This site on ferredoxin asks an antibody to satisfy two kinds of surface at once: loops that mix arginine and lysine with cysteine, and a helix where small nonpolar patches lie among polar side chains. Covering either means displacing water from groups that then need other partners.

Target: MAKINVKGYGTYTIENGTKLVNALEDHGVDILHRCGGKARCTTCRVEVLAGDLGAMNEMEQALIQSKGLPDNVRLSCQVTVQEDADIVPVMTVQKDGLDPGPRPAE

Starting Fv: VH: QVQLVQSGAEVKKPGASVKVSCKGSGYNFTKHFIHWVRQAPGQRLEWIGEIFPKFSLIKYNQKFKGRVTLTVDISASTAYMELSSLRSEDTAVYYCARMGFFDELDIWGQGTLVTVSS VL: DVVMTQSPLSLPVTPGEPASISCRSSQSLYESPDNDGLNWYLQKPGQSPQLLIYGGSNRASGVPDRFSGSGSGTDFTLKISRVEAEDVGVYYCMQDLFDPLTFGQGTKVEIK

Modelled complex:
Amino acid sequence: MAKINVKGYGTYTIENGTKLVNALEDHGVDILHRCGGKARCTTCRVEVLAGDLGAMNEMEQALIQSKGLPDNVRLSCQVTVQEDADIVPVMTVQKDGLDPGPRPAE
Amino acid sequence: QVQLVQSGAEVKKPGASVKVSCKGSGYNFTKHFIHWVRQAPGQRLEWIGEIFPKFSLIKYNQKFKGRVTLTVDISASTAYMELSSLRSEDTAVYYCARMGFFDELDIWGQGTLVTVSS
Amino acid sequence: DVVMTQSPLSLPVTPGEPASISCRSSQSLYESPDNDGLNWYLQKPGQSPQLLIYGGSNRASGVPDRFSGSGSGTDFTLKISRVEAEDVGVYYCMQDLFDPLTFGQGTKVEIK
């Protein structure tokens, strides 16, 4: 179990091995995932304020590199929860007024 | 200077396969996606797929999945696209293009005309 | 697939006059401030496409400042402030946020 603090929403206890974007959505965080977790867009990005979301997989590394994203940004659709972290969802339904997109595969 | 150089024009019969090469130079070949795009006569551009050379990480347009294979030879800084089971509607100019750091296709190859005729 | 719709499809122009091309997407392309997943290309006669605008409004290196991109979300515009003879060709918009990547129909710009 890991504790994920989501700025502006709350702190949630999430089972290790769970995909971060889906765990956030299941706890009521309205984070966007417009491409459906297919590592095409960056609408599922989170800023890491504290803690560590672990190693990036190859899809995340390629997209972070190709988009030139900052060092403190992770793609929640490519993250498997393993440790405690404090994060900020960057794009949300409430803030951006967009449909969240298809639910990413588990 | 950064450039992509493609193999020459091909004439094929229906049912054959074609393999187009795309050699990159003047940049770090492993740090950029290579995209493949085609243009049939008088038609809009159509995306075929992409490959990230470092990991051979591939995505295909589902329209072509099962008929297209993307590969790279990192030591030769060359990407390849093979299209099988060719039909007359596959007659097109095939381009490779590099994806820049802002997801733009910033450098394009000169194009390879593939003609499929009986 | 995200549908990209350009208008007009044909645009005859007089040299020295402005030109404007519209591109509309079936889904929002907004990704971040000043960065939409929308790019513009020019394909001059007999040539491969060349990048003009990326991220909706950012001019690519070496592109003259008479070219500008604007818009956000679903509606985008490419403007040429004063058309020159070398600007003839087919202009395409492309979205890069959704699989598959998709292009507009093209707008043929020609001197009348």
């Amino acid at each position: 179990m890991a504790k994920i603090n989501v700025k502006g929403y709350g702190t949630y206890t999430i089972e290790n091995g769970t995909k971060l974007v889906n765990a956030l959505e299941d706890h009521g965080v309205d984070i966007l995932h417009r491409c459906g977790g297919k590592a095409r867009c960056t609408t599922c990005r989170v800023e890491v304020l504290a803690g560590d979301l672990g190693a990036m997989n190859e899809m995340e590394q390629a997209l972070i590199q190709s988009k030139g994203l900052p060092d403190n940004v992770r793609l929640s659709c490519q993250v498997t929860v393993q440790e405690d972290a404090d994060i900020v969802p960057v794009m949300t339904v409430q803030k951006d007024g967009l449909d969240p997109g298809p639910r990413p595969a588990e | 200077q950064v450039q992509l150089v493609q193999s020459g024009a091909e004439v094929k019969k229906p049912g054959a396969s074609v393999k187009v090469s795309c050699k990159g130079s003047g940049y770090n070949f492993t740090k950029h996606f290579i995209h493949w795009v085609r243009q049939a006569p008088g038609q809009r551009l159509e995306w075929i797929g992409e490959i990230f050379p470092k990991f051979s990480l591939i995505k295909y347009n589902q329209k072509f999945k099962g008929r297209v294979t993307l590969t790279v030879d990192i030591s030769a800084s060359t990407a390849y696209m093979e299209l099988s089971s060719l039909r007359s509607e596959d007659t097109a100019v095939y381009y490779c293009a590099r994806m820049g750091f802002f997801d733009e296709l910033d450098i394009w190859g000169q194009g390879t005309l593939v003609t499929v005729s009986s | 697939d995200v549908v990209m719709t350009q208008s007009p499809l044909s645009l005859p122009v007089t040299p020295g006059e402005p030109a404007s091309i519209s591109c509309r997407s079936s889904q929002s392309l907004y990704e971040s401030p000043d960065n939409d997943g929308l790019n513009w290309y020019l394909q001059k006669p007999g040539q491969s496409p060349q990048l003009l605008i990326y991220g909706g409004s950012n001019r690519a290196s070496g592109v003259p400042d008479r070219f500008s991109g604007s818009g956000s979300g679903t509606d985008f515009t490419l403007k040429i402030s004063r058309v020159e003879a070398e600007d003839v060709g087919v202009y395409y918009c492309m979205q890069d946020l959704f699989d598959p990547l998709t292009f507009g129909q093209g707008t043929k710009v020609e001197i009348k």

All structures here are predicted, and each binding outcome is computed from them rather than measured. Antibody residues carry H: (heavy) or L: (light), target residues have no prefix, and numbering is sequential along each chain. Each round makes a substitution in the parent sequence, the best design so far.

## Round 1: H:L57I

H:L57, in CDR-H2, rests against M59 of the target helix. With isoleucine, predicted binding is essentially unchanged, and the parent sequence stays. The new side chain touches both E58 and M59, while the salt bridge from L:E31 to K67 disappears. Either aliphatic shape seems to serve here.

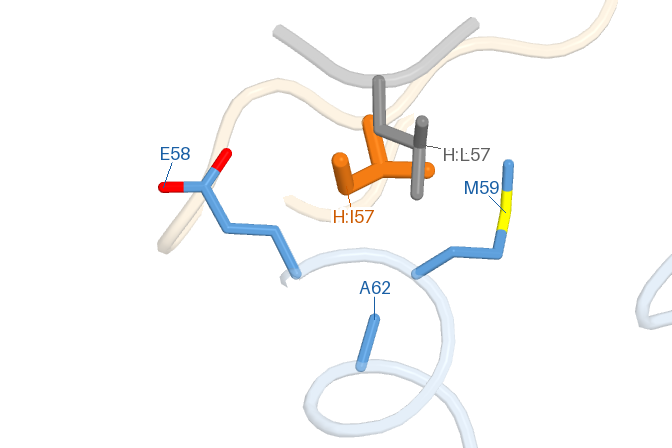
H:L57I beside E58, M59 and A62, with the old side chain gray, the new one orange and target residues blue. The close-ups each come from a single predicted structure, whose polar contacts are dashed; the text counts only contacts that most of the models share.

## Round 2: L:E31I

In CDR-L1, L:E31 hydrogen-bonds to T42 and forms a salt bridge with K67. Isoleucine is predicted to be tolerated without benefit and is not kept. It trades those bonds for contact with T43, and several other contacts shift, including a new backbone hydrogen bond from L:Y30 to R34. Gains and losses may roughly cancel.

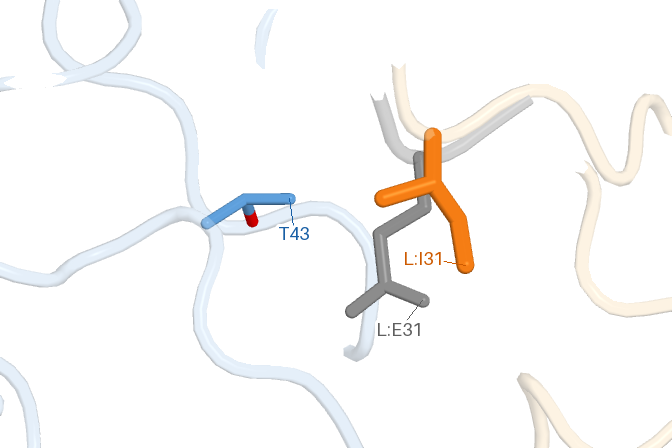
L:E31I near T43, with the old binder laid onto the new pose.

## Round 3: H:D103S

H:D103, in CDR-H3, lies against K67 and pairs with its charge. Serine is expected to enhance affinity and enters the parent sequence. It stays against K67, hydrogen-bonds to it, and engages the S66 backbone through both its own backbone and its side chain. A small hydroxyl probably satisfies these groups at a lower desolvation cost than a carboxylate.

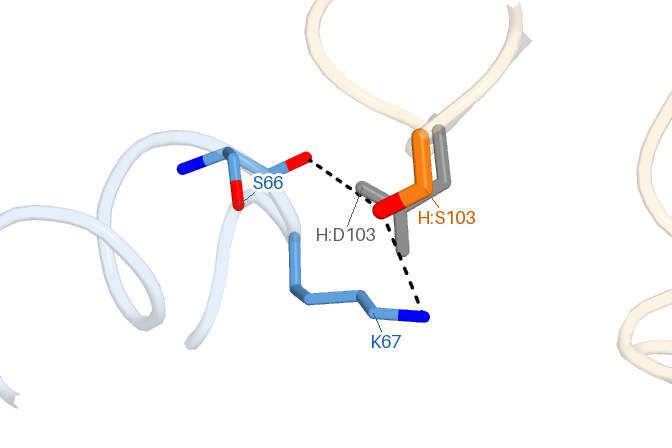
H:D103S with S66 and K67.

## Round 4: L:F98D

The ring of L:F98, in CDR-L3, leans on R34. The aspartate variant is predicted to bind worse and is set aside. It forms a salt bridge with K38 but gives up R34, which suggests that the ion pair cannot repay the lost aromatic packing.

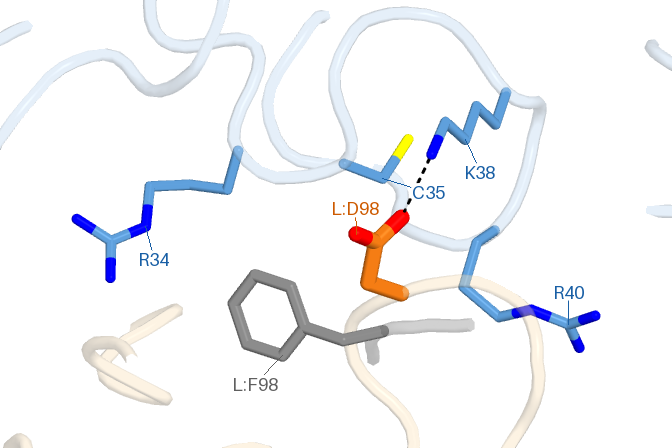
L:F98D among R34, C35, K38 and R40.

## Round 5: L:L97W

Next door in CDR-L3, L:L97 contacts C41. Tryptophan is computed to be strongly unfavorable, so leucine stays. The indole reaches R34 and C35 as well as C41, but elsewhere L:Y30 leaves M91, H:L57 leaves E58, and L:E31 loses its bond to the T42 backbone. The extra bulk seems to push the antibody into a poorer overall fit.

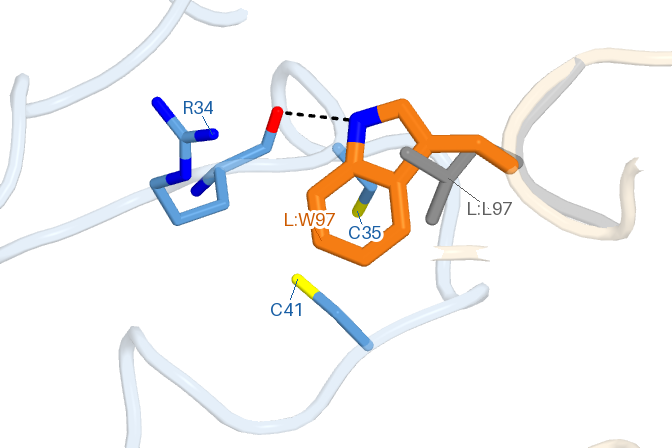
L:L97W with R34, C35 and C41, the old binder superimposed on the new pose.

## Round 6: H:F55M

H:F55, in CDR-H2, covers E58 and Q61 on the helix. Predicted binding is sharply reduced with methionine, which is dropped. It touches the same residues, so the contacts alone do not explain the result. A rigid, flat ring may cover this surface better than a flexible chain.

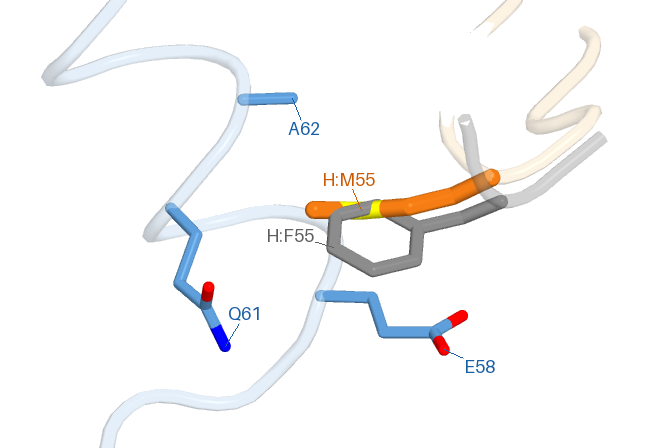
H:F55M against E58, Q61 and A62.

## Round 7: L:L101W

L:L101, in CDR-L3, sits alongside R40. Tryptophan is expected to reduce affinity and is not adopted. Contact with R40 persists, but the L:S28 backbone loses its hydrogen bond to R34. The space beside the arginine may suit a nonpolar group of more modest size.

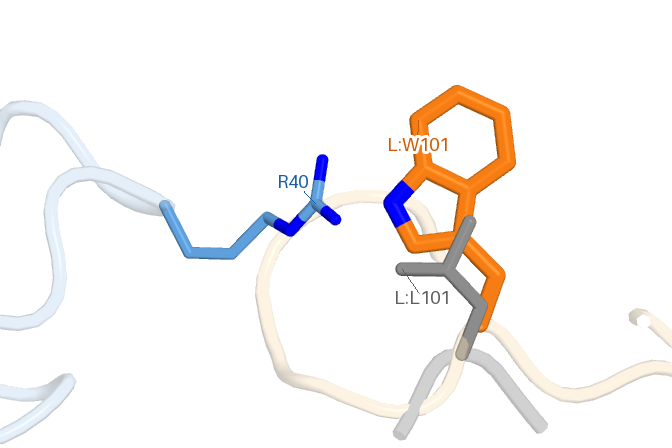
L:L101W next to R40.

## Round 8: H:F52S

H:F52, in CDR-H2, lies over the small side chain of A62. Serine is predicted to be highly damaging, and the parent sequence keeps phenylalanine. Serine makes no lasting target contact, and H:F33 also loses touch with S66. The ring likely fills the space above the alanine and helps seat its neighbors on the helix.

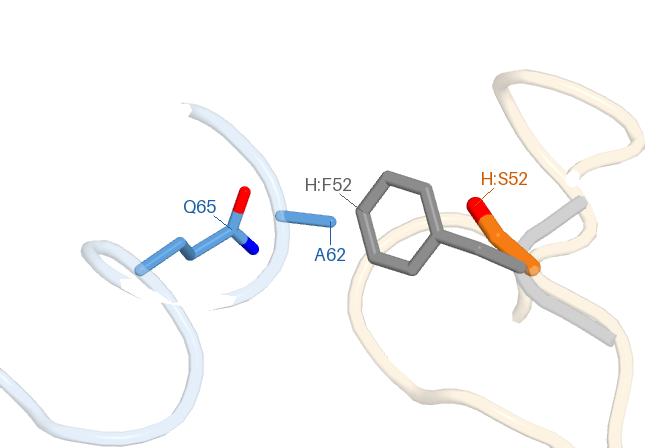
H:F52S near A62 and Q65.

## Round 9: H:G100R

H:G100, in CDR-H3, only grazes S66. The change to arginine is computed to be unfavorable and goes no further. Contact with S66 remains marginal, leaving no clear cause at the interface. The loop may need glycine's small size or backbone freedom.

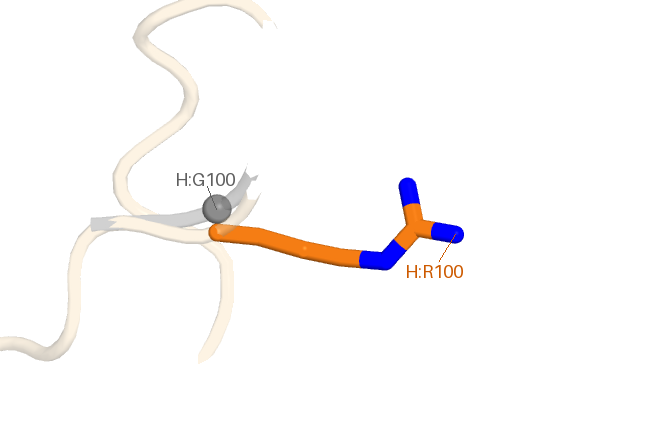
H:G100R, with no target residue close enough to draw.

## Round 10: L:L101D

Aspartate now replaces L:L101, the leucine flanking R40. This variant is predicted to bind far worse and is discarded. A salt bridge to R40 forms, but L:E31 loses its bonds to R45 and K67, and H:L57 parts from E58. Since H:E50 and L:D99 already pair with R40, another acid may crowd like charges together. Both substitutions at this position point to a preference for a medium-sized nonpolar side chain.

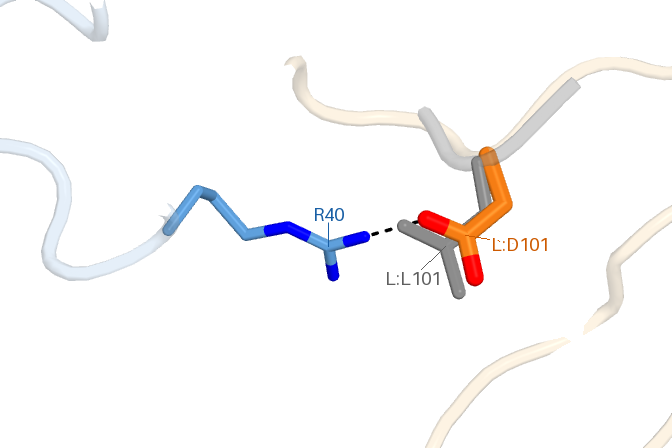
L:L101D next to R40.

## Round 11: H:F101K

H:F101, in CDR-H3, brushes the stretch from Q65 to G68. Lysine is predicted to be advantageous and joins H:D103S in the parent sequence. It settles against K67, while H:L57 loses contact with E58. Despite the like charges, lysines can meet through their hydrocarbon stems with the tips apart, which may suit this polar spot better than a loosely held ring.

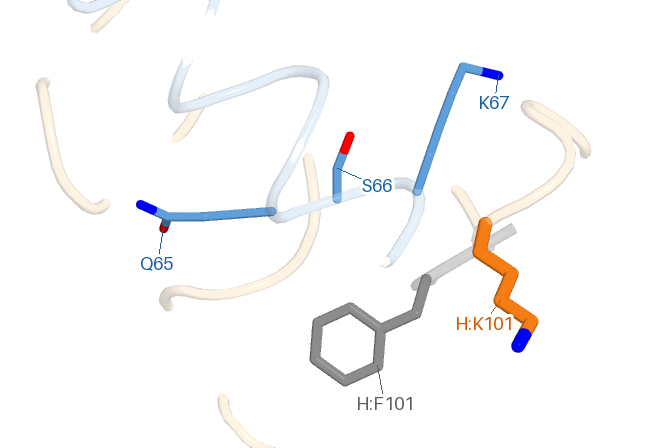
H:F101K with Q65, S66 and K67.

## Round 12: L:P33R

L:P33, in CDR-L1, has no consistent target partner in the parent sequence. Arginine leaves predicted binding about the same and is not carried forward. It finds no partner either, and probably faces solvent. Elsewhere, H:L57 exchanges M59 for E58.

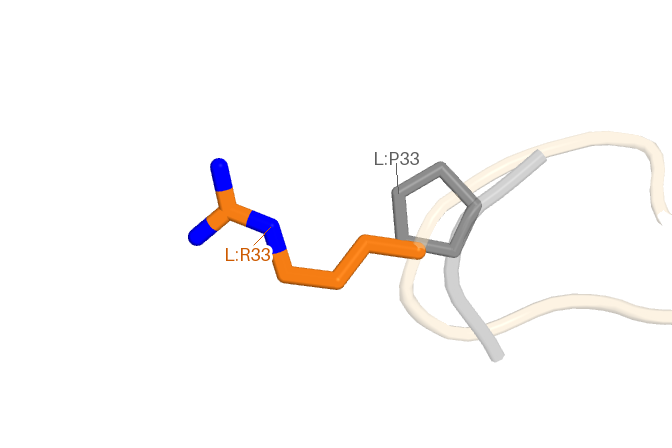
L:P33R, with no target residue within drawing range.

## Round 13: H:E50Q

H:E50, in CDR-H2, forms a salt bridge with R40. With glutamine, predicted binding is reduced, so glutamate remains. The amide still hydrogen-bonds to R40. Because the two side chains are nearly the same shape, the missing charge is the likely cause.

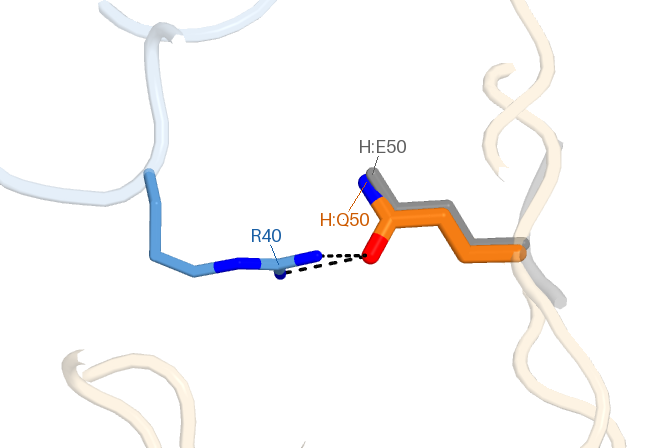
H:E50Q beside R40.

## Round 14: L:Y30Q

L:Y30, in CDR-L1, rests on the target's M91 and L98. Glutamine is computed to be strongly favorable and becomes part of the parent sequence. The residue keeps L98, releases M91 and hydrogen-bonds to R34 through its backbone. Elsewhere, L:P33 meets D96, L:L97 meets R34 and H:K54 hydrogen-bonds to Q65, while L:E31 loses its bonds to T42. The slimmer side chain may let both chains settle into a better fit.

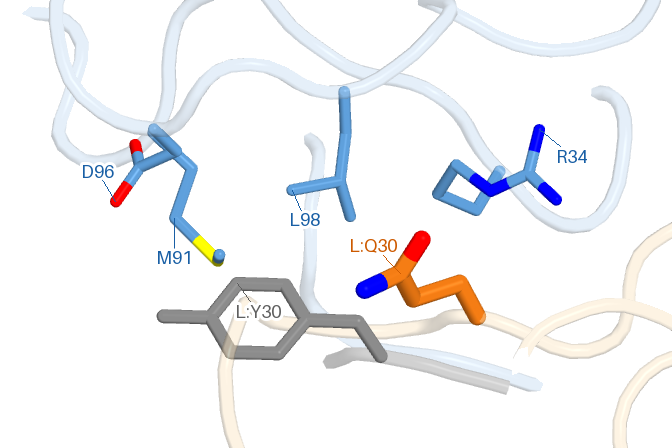
L:Y30Q among the target's R34, M91, D96 and L98.

## Round 15: L:D96S

L:D96, in CDR-L3, makes only glancing contact with R40. Serine is computed to be neutral, and the parent sequence stands. Its contact is just as faint, suggesting that this position adds little to holding the arginine.

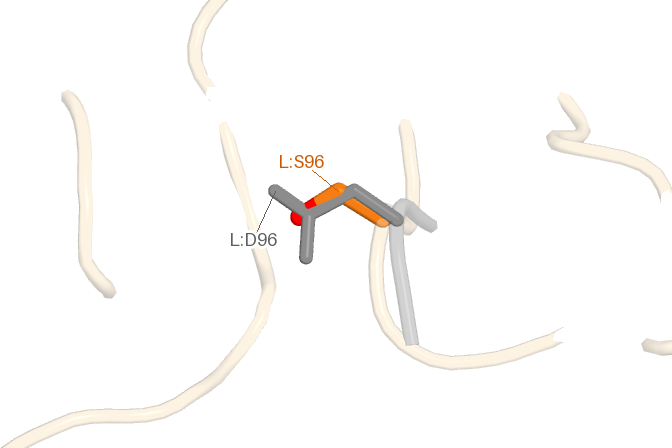
L:D96S, with no target residue near enough to show.

## What the predictions favor

The best design overall is H:D103S+H:F101K+L:Y30Q, which is predicted to bind far better than the start.

Final Fv: VH: QVQLVQSGAEVKKPGASVKVSCKGSGYNFTKHFIHWVRQAPGQRLEWIGEIFPKFSLIKYNQKFKGRVTLTVDISASTAYMELSSLRSEDTAVYYCARMGKFSELDIWGQGTLVTVSS VL: DVVMTQSPLSLPVTPGEPASISCRSSQSLQESPDNDGLNWYLQKPGQSPQLLIYGGSNRASGVPDRFSGSGSGTDFTLKISRVEAEDVGVYYCMQDLFDPLTFGQGTKVEIK

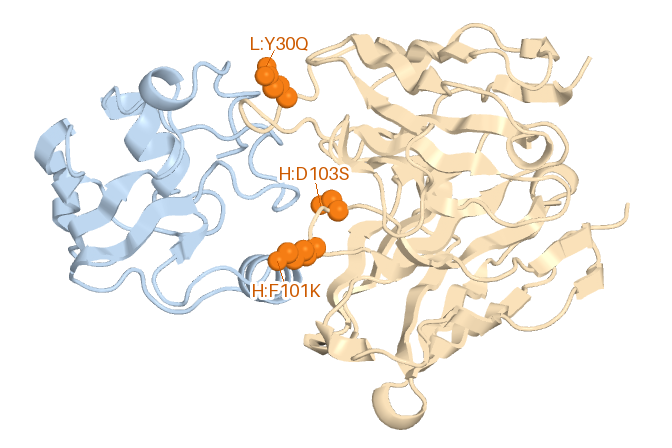
The final complex, with the target pale blue, the binder pale orange and side chains that differ from the start as orange spheres.

Along the target helix, the predictions favor aromatic rings at H:F52 and H:F55, with either leucine or isoleucine at H:57. Near S66 and K67, they prefer a small hydroxyl at H:103, lysine over phenylalanine at H:101, and glycine over arginine at H:100.

In the target loops, the modelled interface holds R40 with the acids H:E50 and L:D99 and the medium-sized nonpolar L:L101. The patch around R34, C35 and C41 is best served by leucine at L:97 and a ring at L:98, with glutamine preferred to tyrosine nearby at L:30.

The predictions argue against removing the rings at H:52, H:55 or L:98, neutralizing H:E50, or placing tryptophan at L:97 or L:101. They also discourage trading nonpolar packing for an acid simply because a basic residue is close: aspartate at L:98 or L:101 gains a salt bridge, yet is expected to reduce affinity.